Biochemist: This site mixes oily side chains with charged ones, so a binder has to cover the former without stranding the latter. The target is a winged helix-turn-helix domain-containing protein from the Terrabacteria group.

Target sequence: MAIPDFQAFMYPFLILLKDKKEHSLQEAYSFLAEHFQLTDEEKEERLPSGKQLVYHNRIGWARTYLSKAGLLRIVRRATFVITESGQELINDPSINKLSKNDLLKYKGIQTFLKSKE

Starting minibinder, 75 residues: DEDEEENIDEGFLRSTKRDLLKFLRKIRNALKSGASTKKVIKLVKQAIIVAESAGDVYKHTVKRLKKLLRRLEAQ

Predicted structure:
Amino acid sequence: MAIPDFQAFMYPFLILLKDKKEHSLQEAYSFLAEHFQLTDEEKEERLPSGKQLVYHNRIGWARTYLSKAGLLRIVRRATFVITESGQELINDPSINKLSKNDLLKYKGIQTFLKSKE
Amino acid sequence: DEDEEENIDEGFLRSTKRDLLKFLRKIRNALKSGASTKKVIKLVKQAIIVAESAGDVYKHTVKRLKKLLRRLEAQ
Repeated sequence: MAIPDFQAFMYPFLILLKDKKEHSLQEAYSFLAEHFQLTDEEKEERLPSGKQLVYHNRIGWARTYLSKAGLLRIVRRATFVITESGQELINDPSINKLSKNDLLKYKGIQTFLKSKE
Repeated sequence: DEDEEENIDEGFLRSTKRDLLKFLRKIRNALKSGASTKKVIKLVKQAIIVAESAGDVYKHTVKRLKKLLRRLEAQ
């Protein structure tokens, strides 16, 4: 149908990392495309400049927000691991999705959004 | 210039900013050259798509572009 907004990718992104192992951005692209059953057409859709695939861009922003919230840690180029905070979040049975507003309580998110305007 | 792995892996952030500035320049140039309202509306809509892809990072820019869009569509 339509590619989800970047917020929708955040929780399943953490599920990919639940094994506490290092995972790559390419793995995130593949896992999340399958998770949301993105069509070949959706996977080929590009932002207006024609340079970036939409679903790559949205997964990348999901990664950025999760990192700024301290829910994952970048261990090297395009490679991440879940943090204790991220693990606690996905182990909480009352939580099955995340929005950008859910992340506003994290200082890293507040600092990130404040510095960009 | 510290080489922060988190910031390097945000290549789409830098690409998004570059593309947004490119569309903002295109809008400014189109307005200066007297381009059709239809052409300017198209550029503004494209800029909004790019800016919104970053969530709230460019929310002020999105607000300004949407105000401009409303004025153009009212013509």

Structural biologist: Every structure and every effect on binding here is computed rather than measured. Each variant is built on the best design so far and compared with it.

Biochemist: What does E5→V do, in the binder's opening loop?

Structural biologist: It ranks lower. Glutamate only brushes the target's R76 and R77, while valine rests against its I74. Despite that hydrophobic contact, binder A54 loses its backbone hydrogen bond to target Y65.

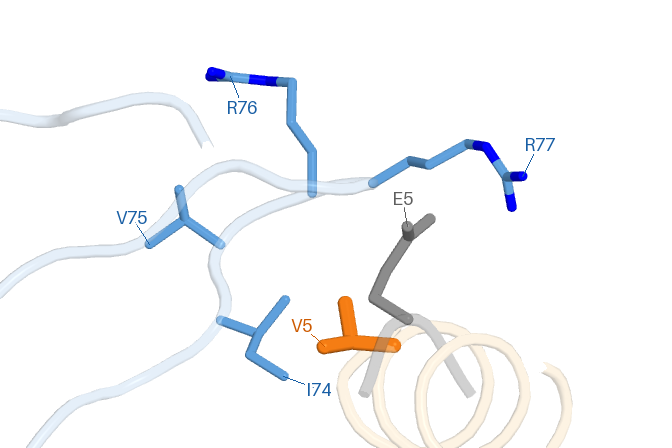
E5→V near target I74, R76 and R77, with the old side chain gray, the new one orange and target residues blue. The close-ups each come from a single predicted structure, whose polar contacts are dashed; a bond that most other predictions lack is treated as absent in the text.

Biochemist: What about D9→T and E10→W in helix 1, with V57→L in helix 3?

Structural biologist: Predicted binding is reduced. Position 9 trades the target's I74 for its W61, and the new tryptophan meets target S115. Valine 57 touches the target's W61, F112 and K116, but leucine keeps only K116. The binder also repositions, and no single substitution can be blamed.

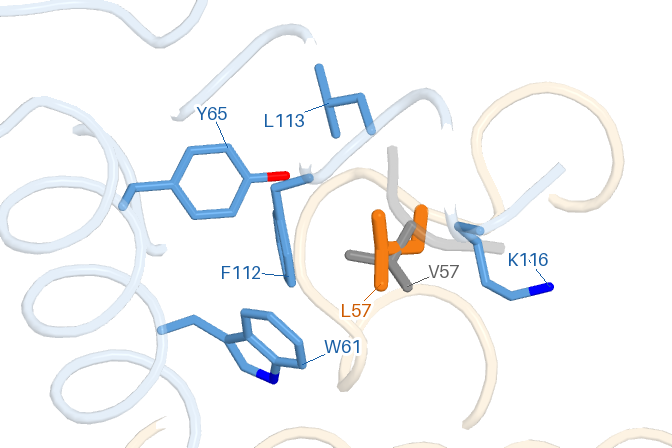
V57→L beside target W61, F112 and K116.

Biochemist: And L13→M, in helix 1?

Structural biologist: The modelled interface deteriorates. Methionine keeps leucine's contact with target W61 and reaches F112 too, so the contacts don't explain the loss.

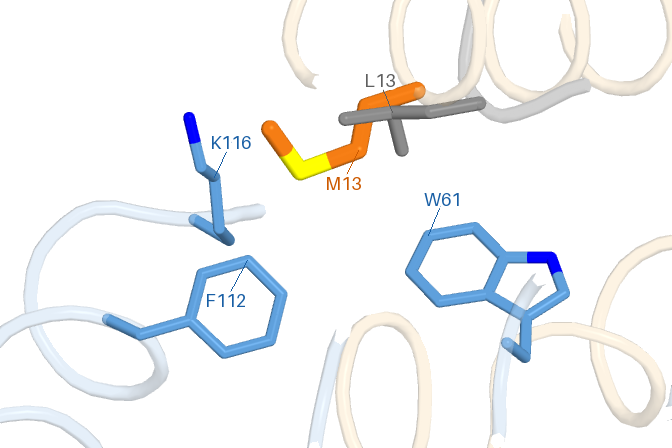
L13→M beside target W61, F112 and K116.

Biochemist: How does E5→K fare with V57→A?

Structural biologist: It ranks far lower, and the binder cannot be placed reliably. Lysine might be repelled by the target's R76 and R77, and alanine offers its aromatic rings less surface, but both ideas are guesses.

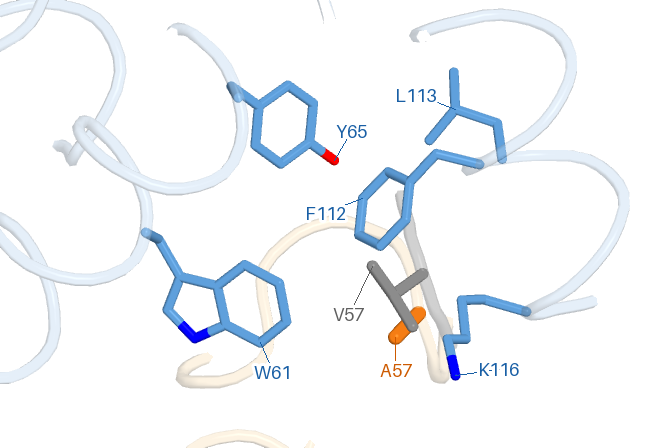
V57→A with target W61, Y65 and F112.

Biochemist: Suppose we pair E6→M in the opening loop with I49→M in helix 2?

Structural biologist: That ranks lower. Position 6 has no lasting partner either way, and position 49 stays against target P48. The binder settles differently, parting its V57 from target W61 and breaking its D56 backbone bond to target Y65.

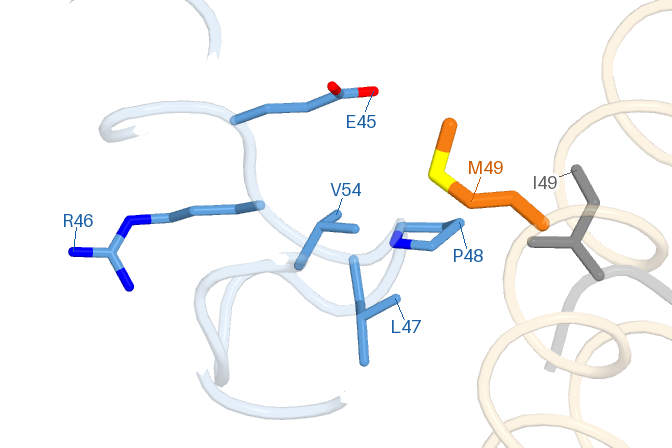
I49→M beside target L47 and P48.

Biochemist: What happens with Y58→F, in helix 3?

Structural biologist: Predicted binding is improved, and we carry it forward. Tyrosine grazes target E117, whereas phenylalanine lies against it. Binder D9 gains a hydrogen bond to target S67, and binder E10 forms salt bridges with target K68 and K116. Losing the hydroxyl may let the binder seat better.

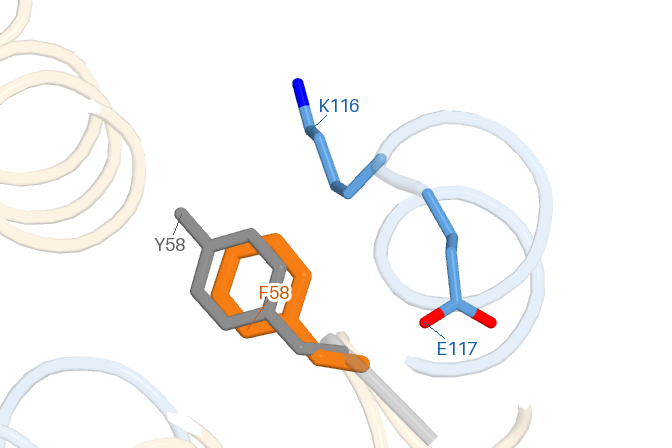
Y58→F near target K116 and E117.

Biochemist: And S15→M, in helix 1?

Structural biologist: Predicted binding is essentially unchanged, so serine stays. It has no consistent partner in this design, and methionine's new contact with target Q52 apparently adds little.

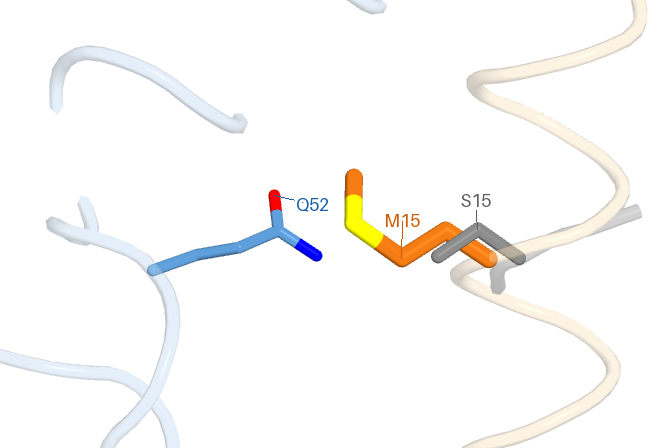
S15→M beside target Q52.

Biochemist: What of E4→D, in the opening loop?

Structural biologist: It ranks about level and is not kept. Neither acid holds a stable contact with the target.

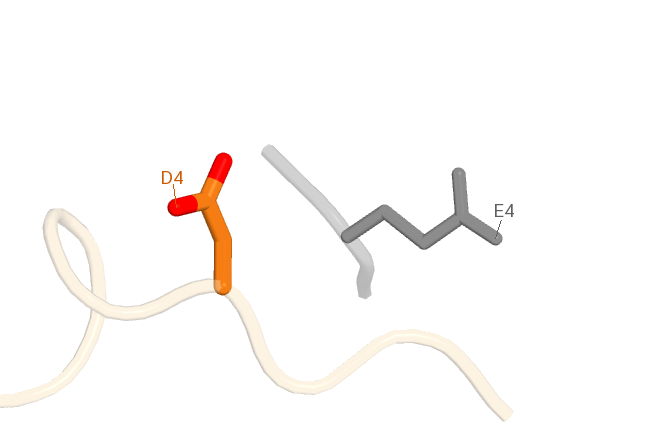
E4→D, with the old binder laid onto the new pose and no target residue near enough to draw.

Biochemist: How about I8→T in that loop, with H60→K in helix 3?

Structural biologist: The modelled interface improves greatly, making this the best design so far. Isoleucine leans on the target's I74 and R77; with threonine, the backbone hydrogen-bonds to its R63 instead. Binder E6 and E4 add backbone bonds to target R63 and R77, respectively. Lysine keeps histidine's contacts with target E117 and may suit its negative charge. The loop seems better anchored, but neither substitution can claim the gain alone.

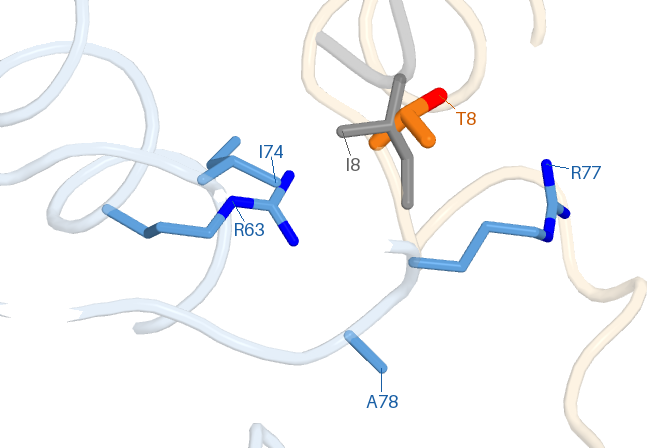
I8→T among target R63, I74 and R77.

Biochemist: What does T16→N do, in helix 1?

Structural biologist: The ranking hardly moves, so threonine stays. The amide retains the contact with target W61 and adds a hydrogen bond to its N57. A bond that merely replaces one to water can be worth little.

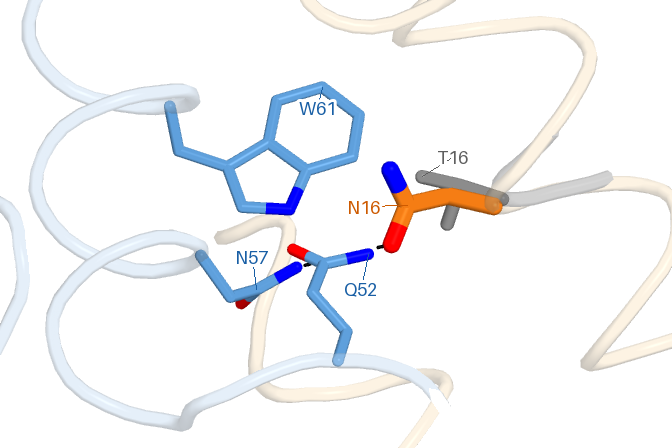
T16→N beside target Q52, N57 and W61.

Biochemist: And D9→N, which removes a charge?

Structural biologist: Predicted binding is about the same, and aspartate stays. The salt bridge with target R63 becomes a hydrogen bond, while the bonds to its T64 and S67 persist. Hydrogen bonding may matter more here than charge.

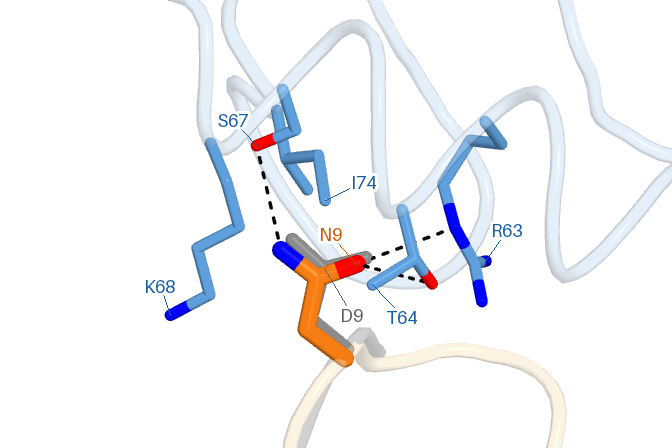
D9→N among target R63, T64 and S67.

Biochemist: What about F23→L in helix 1, with A54→Y in helix 2?

Structural biologist: The modelled interface deteriorates sharply. Phenylalanine covers the target's P48 and S49, but leucine scarcely reaches P48. Tyrosine still touches target W61, yet loses alanine's backbone bond to Y65. Either could be responsible.

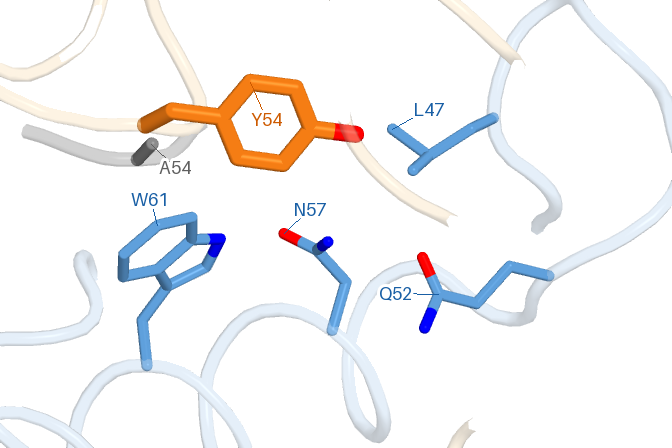
A54→Y near target Q52, N57 and W61.

Biochemist: How does L13→Y fare?

Structural biologist: It ranks much the same and is not kept. In this design leucine lies against target K116, and tyrosine meets its W61 instead. The position evidently has room for a ring.

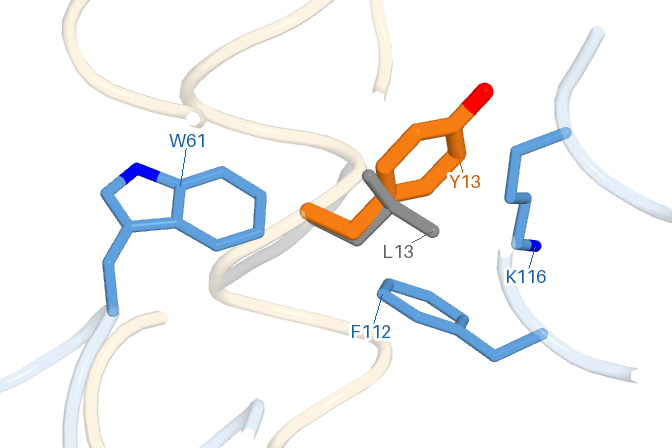
L13→Y beside target W61, F112 and K116.

Biochemist: And T16→A with G55→F, in the loop after helix 2?

Structural biologist: Predicted binding is greatly reduced. Alanine still touches target W61, and phenylalanine presses against the target's D5 and F6, where glycine hardly made contact. Binder A54 and D56 both lose their backbone bonds to target Y65. The turn may need glycine's flexibility, though the pair leaves that uncertain.

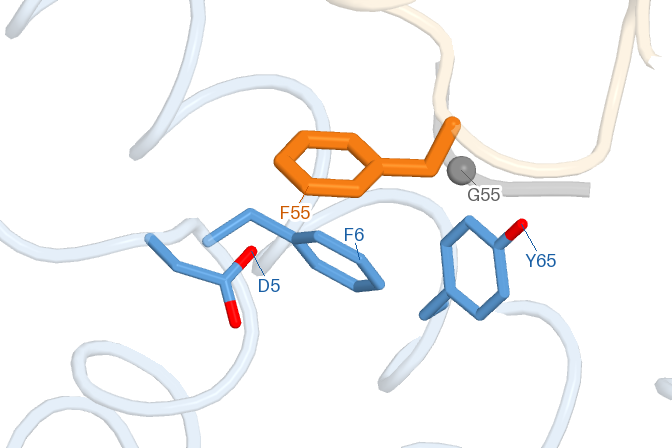
G55→F beside target D5, F6 and Y65.

Biochemist: What does F23→N do by itself?

Structural biologist: It ranks far lower. Asparagine hydrogen-bonds to target S49 but gives up the ring's cover of P48. Aromatic rings stack well against proline, and a small polar group is probably a poor replacement.

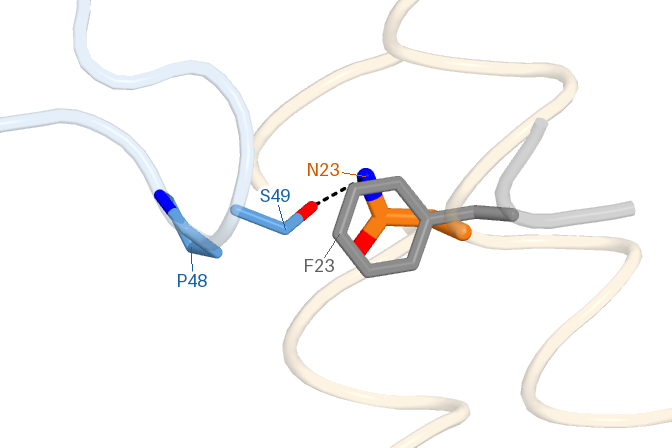
F23→N beside target P48 and S49.

Biochemist: And F58→D?

Structural biologist: Predicted binding falls steeply. The backbone bond to target E117 disappears, and aspartate finds no lasting partner. The binder moves, and its opening loop loses bonds to target R63, R77 and A78. Repulsion from E117 or loss of the ring's bulk could explain it.

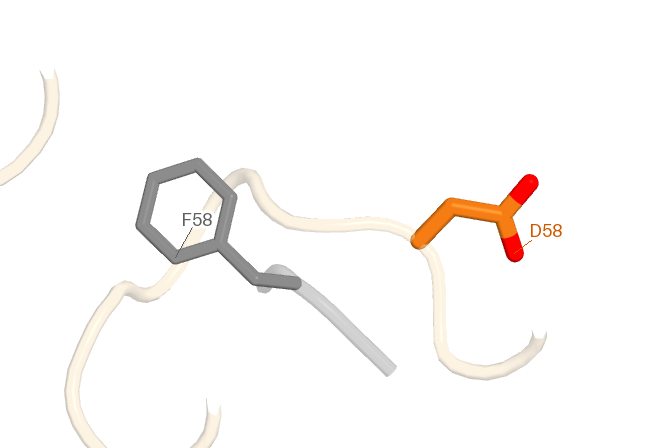
F58→D, with the old binder laid onto the new pose and no target residue near enough to draw.

Biochemist: What about combining S15→M and T16→N with S53→A in helix 2?

Structural biologist: This ranks higher and is kept. Methionine meets target Q52, and asparagine hydrogen-bonds to both Q52 and N57 while staying against W61. Alanine, like serine, only skims the target, and binder F58 now reaches W61. The first two substitutions made little difference separately, so the gain may come from alanine or from the combination.

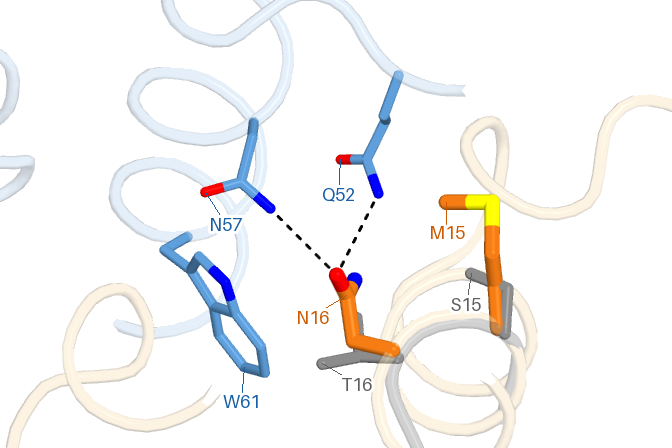
T16→N and S15→M beside target Q52, N57 and W61.

Biochemist: Which design comes out best overall?

Structural biologist: That one, carrying I8→T, S15→M, T16→N, S53→A, Y58→F and H60→K. It ranks far above the start, and its interface is predicted with confidence.

Final sequence: DEDEEENTDEGFLRMNKRDLLKFLRKIRNALKSGASTKKVIKLVKQAIIVAEAAGDVFKKTVKRLKKLLRRLEAQ

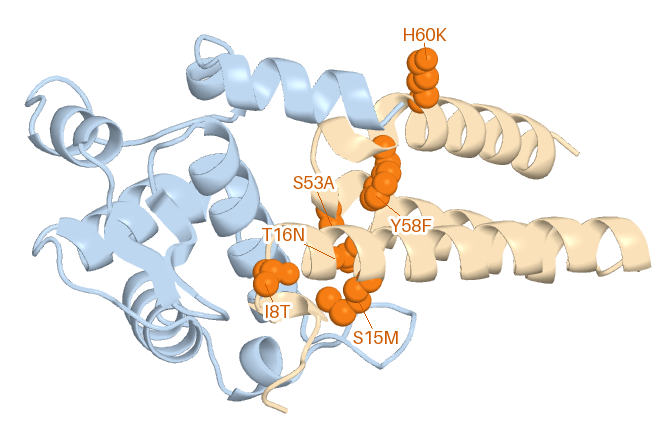
The final complex, with the target pale blue, the binder pale orange and side chains that differ from the start as orange spheres.

Biochemist: So what does this target want from a binder?

Structural biologist: The predictions favor hydrophobic cover for target W61, supplied by binder F12, L13, A54, V57 and F58, and an aromatic ring at binder position 23 over target P48. Around these, they favor polar anchors: an acid or amide at binder position 9 for target R63, T64 and S67, and backbone bonds from the opening loop to target R63 and A78, and from binder A54 and D56 to target Y65. Threonine 8 with lysine 60 is favored as a pair, and methionine 15, asparagine 16 and alanine 53 as a set.

They argue against asparagine at binder position 23, aspartate at 58, valine at 5 and methionine at 13. Bulk at 54 or 55 and replacing V57 also look risky, though those appear only alongside other substitutions. An added contact is often not enough to improve predicted binding, especially when existing anchors are lost.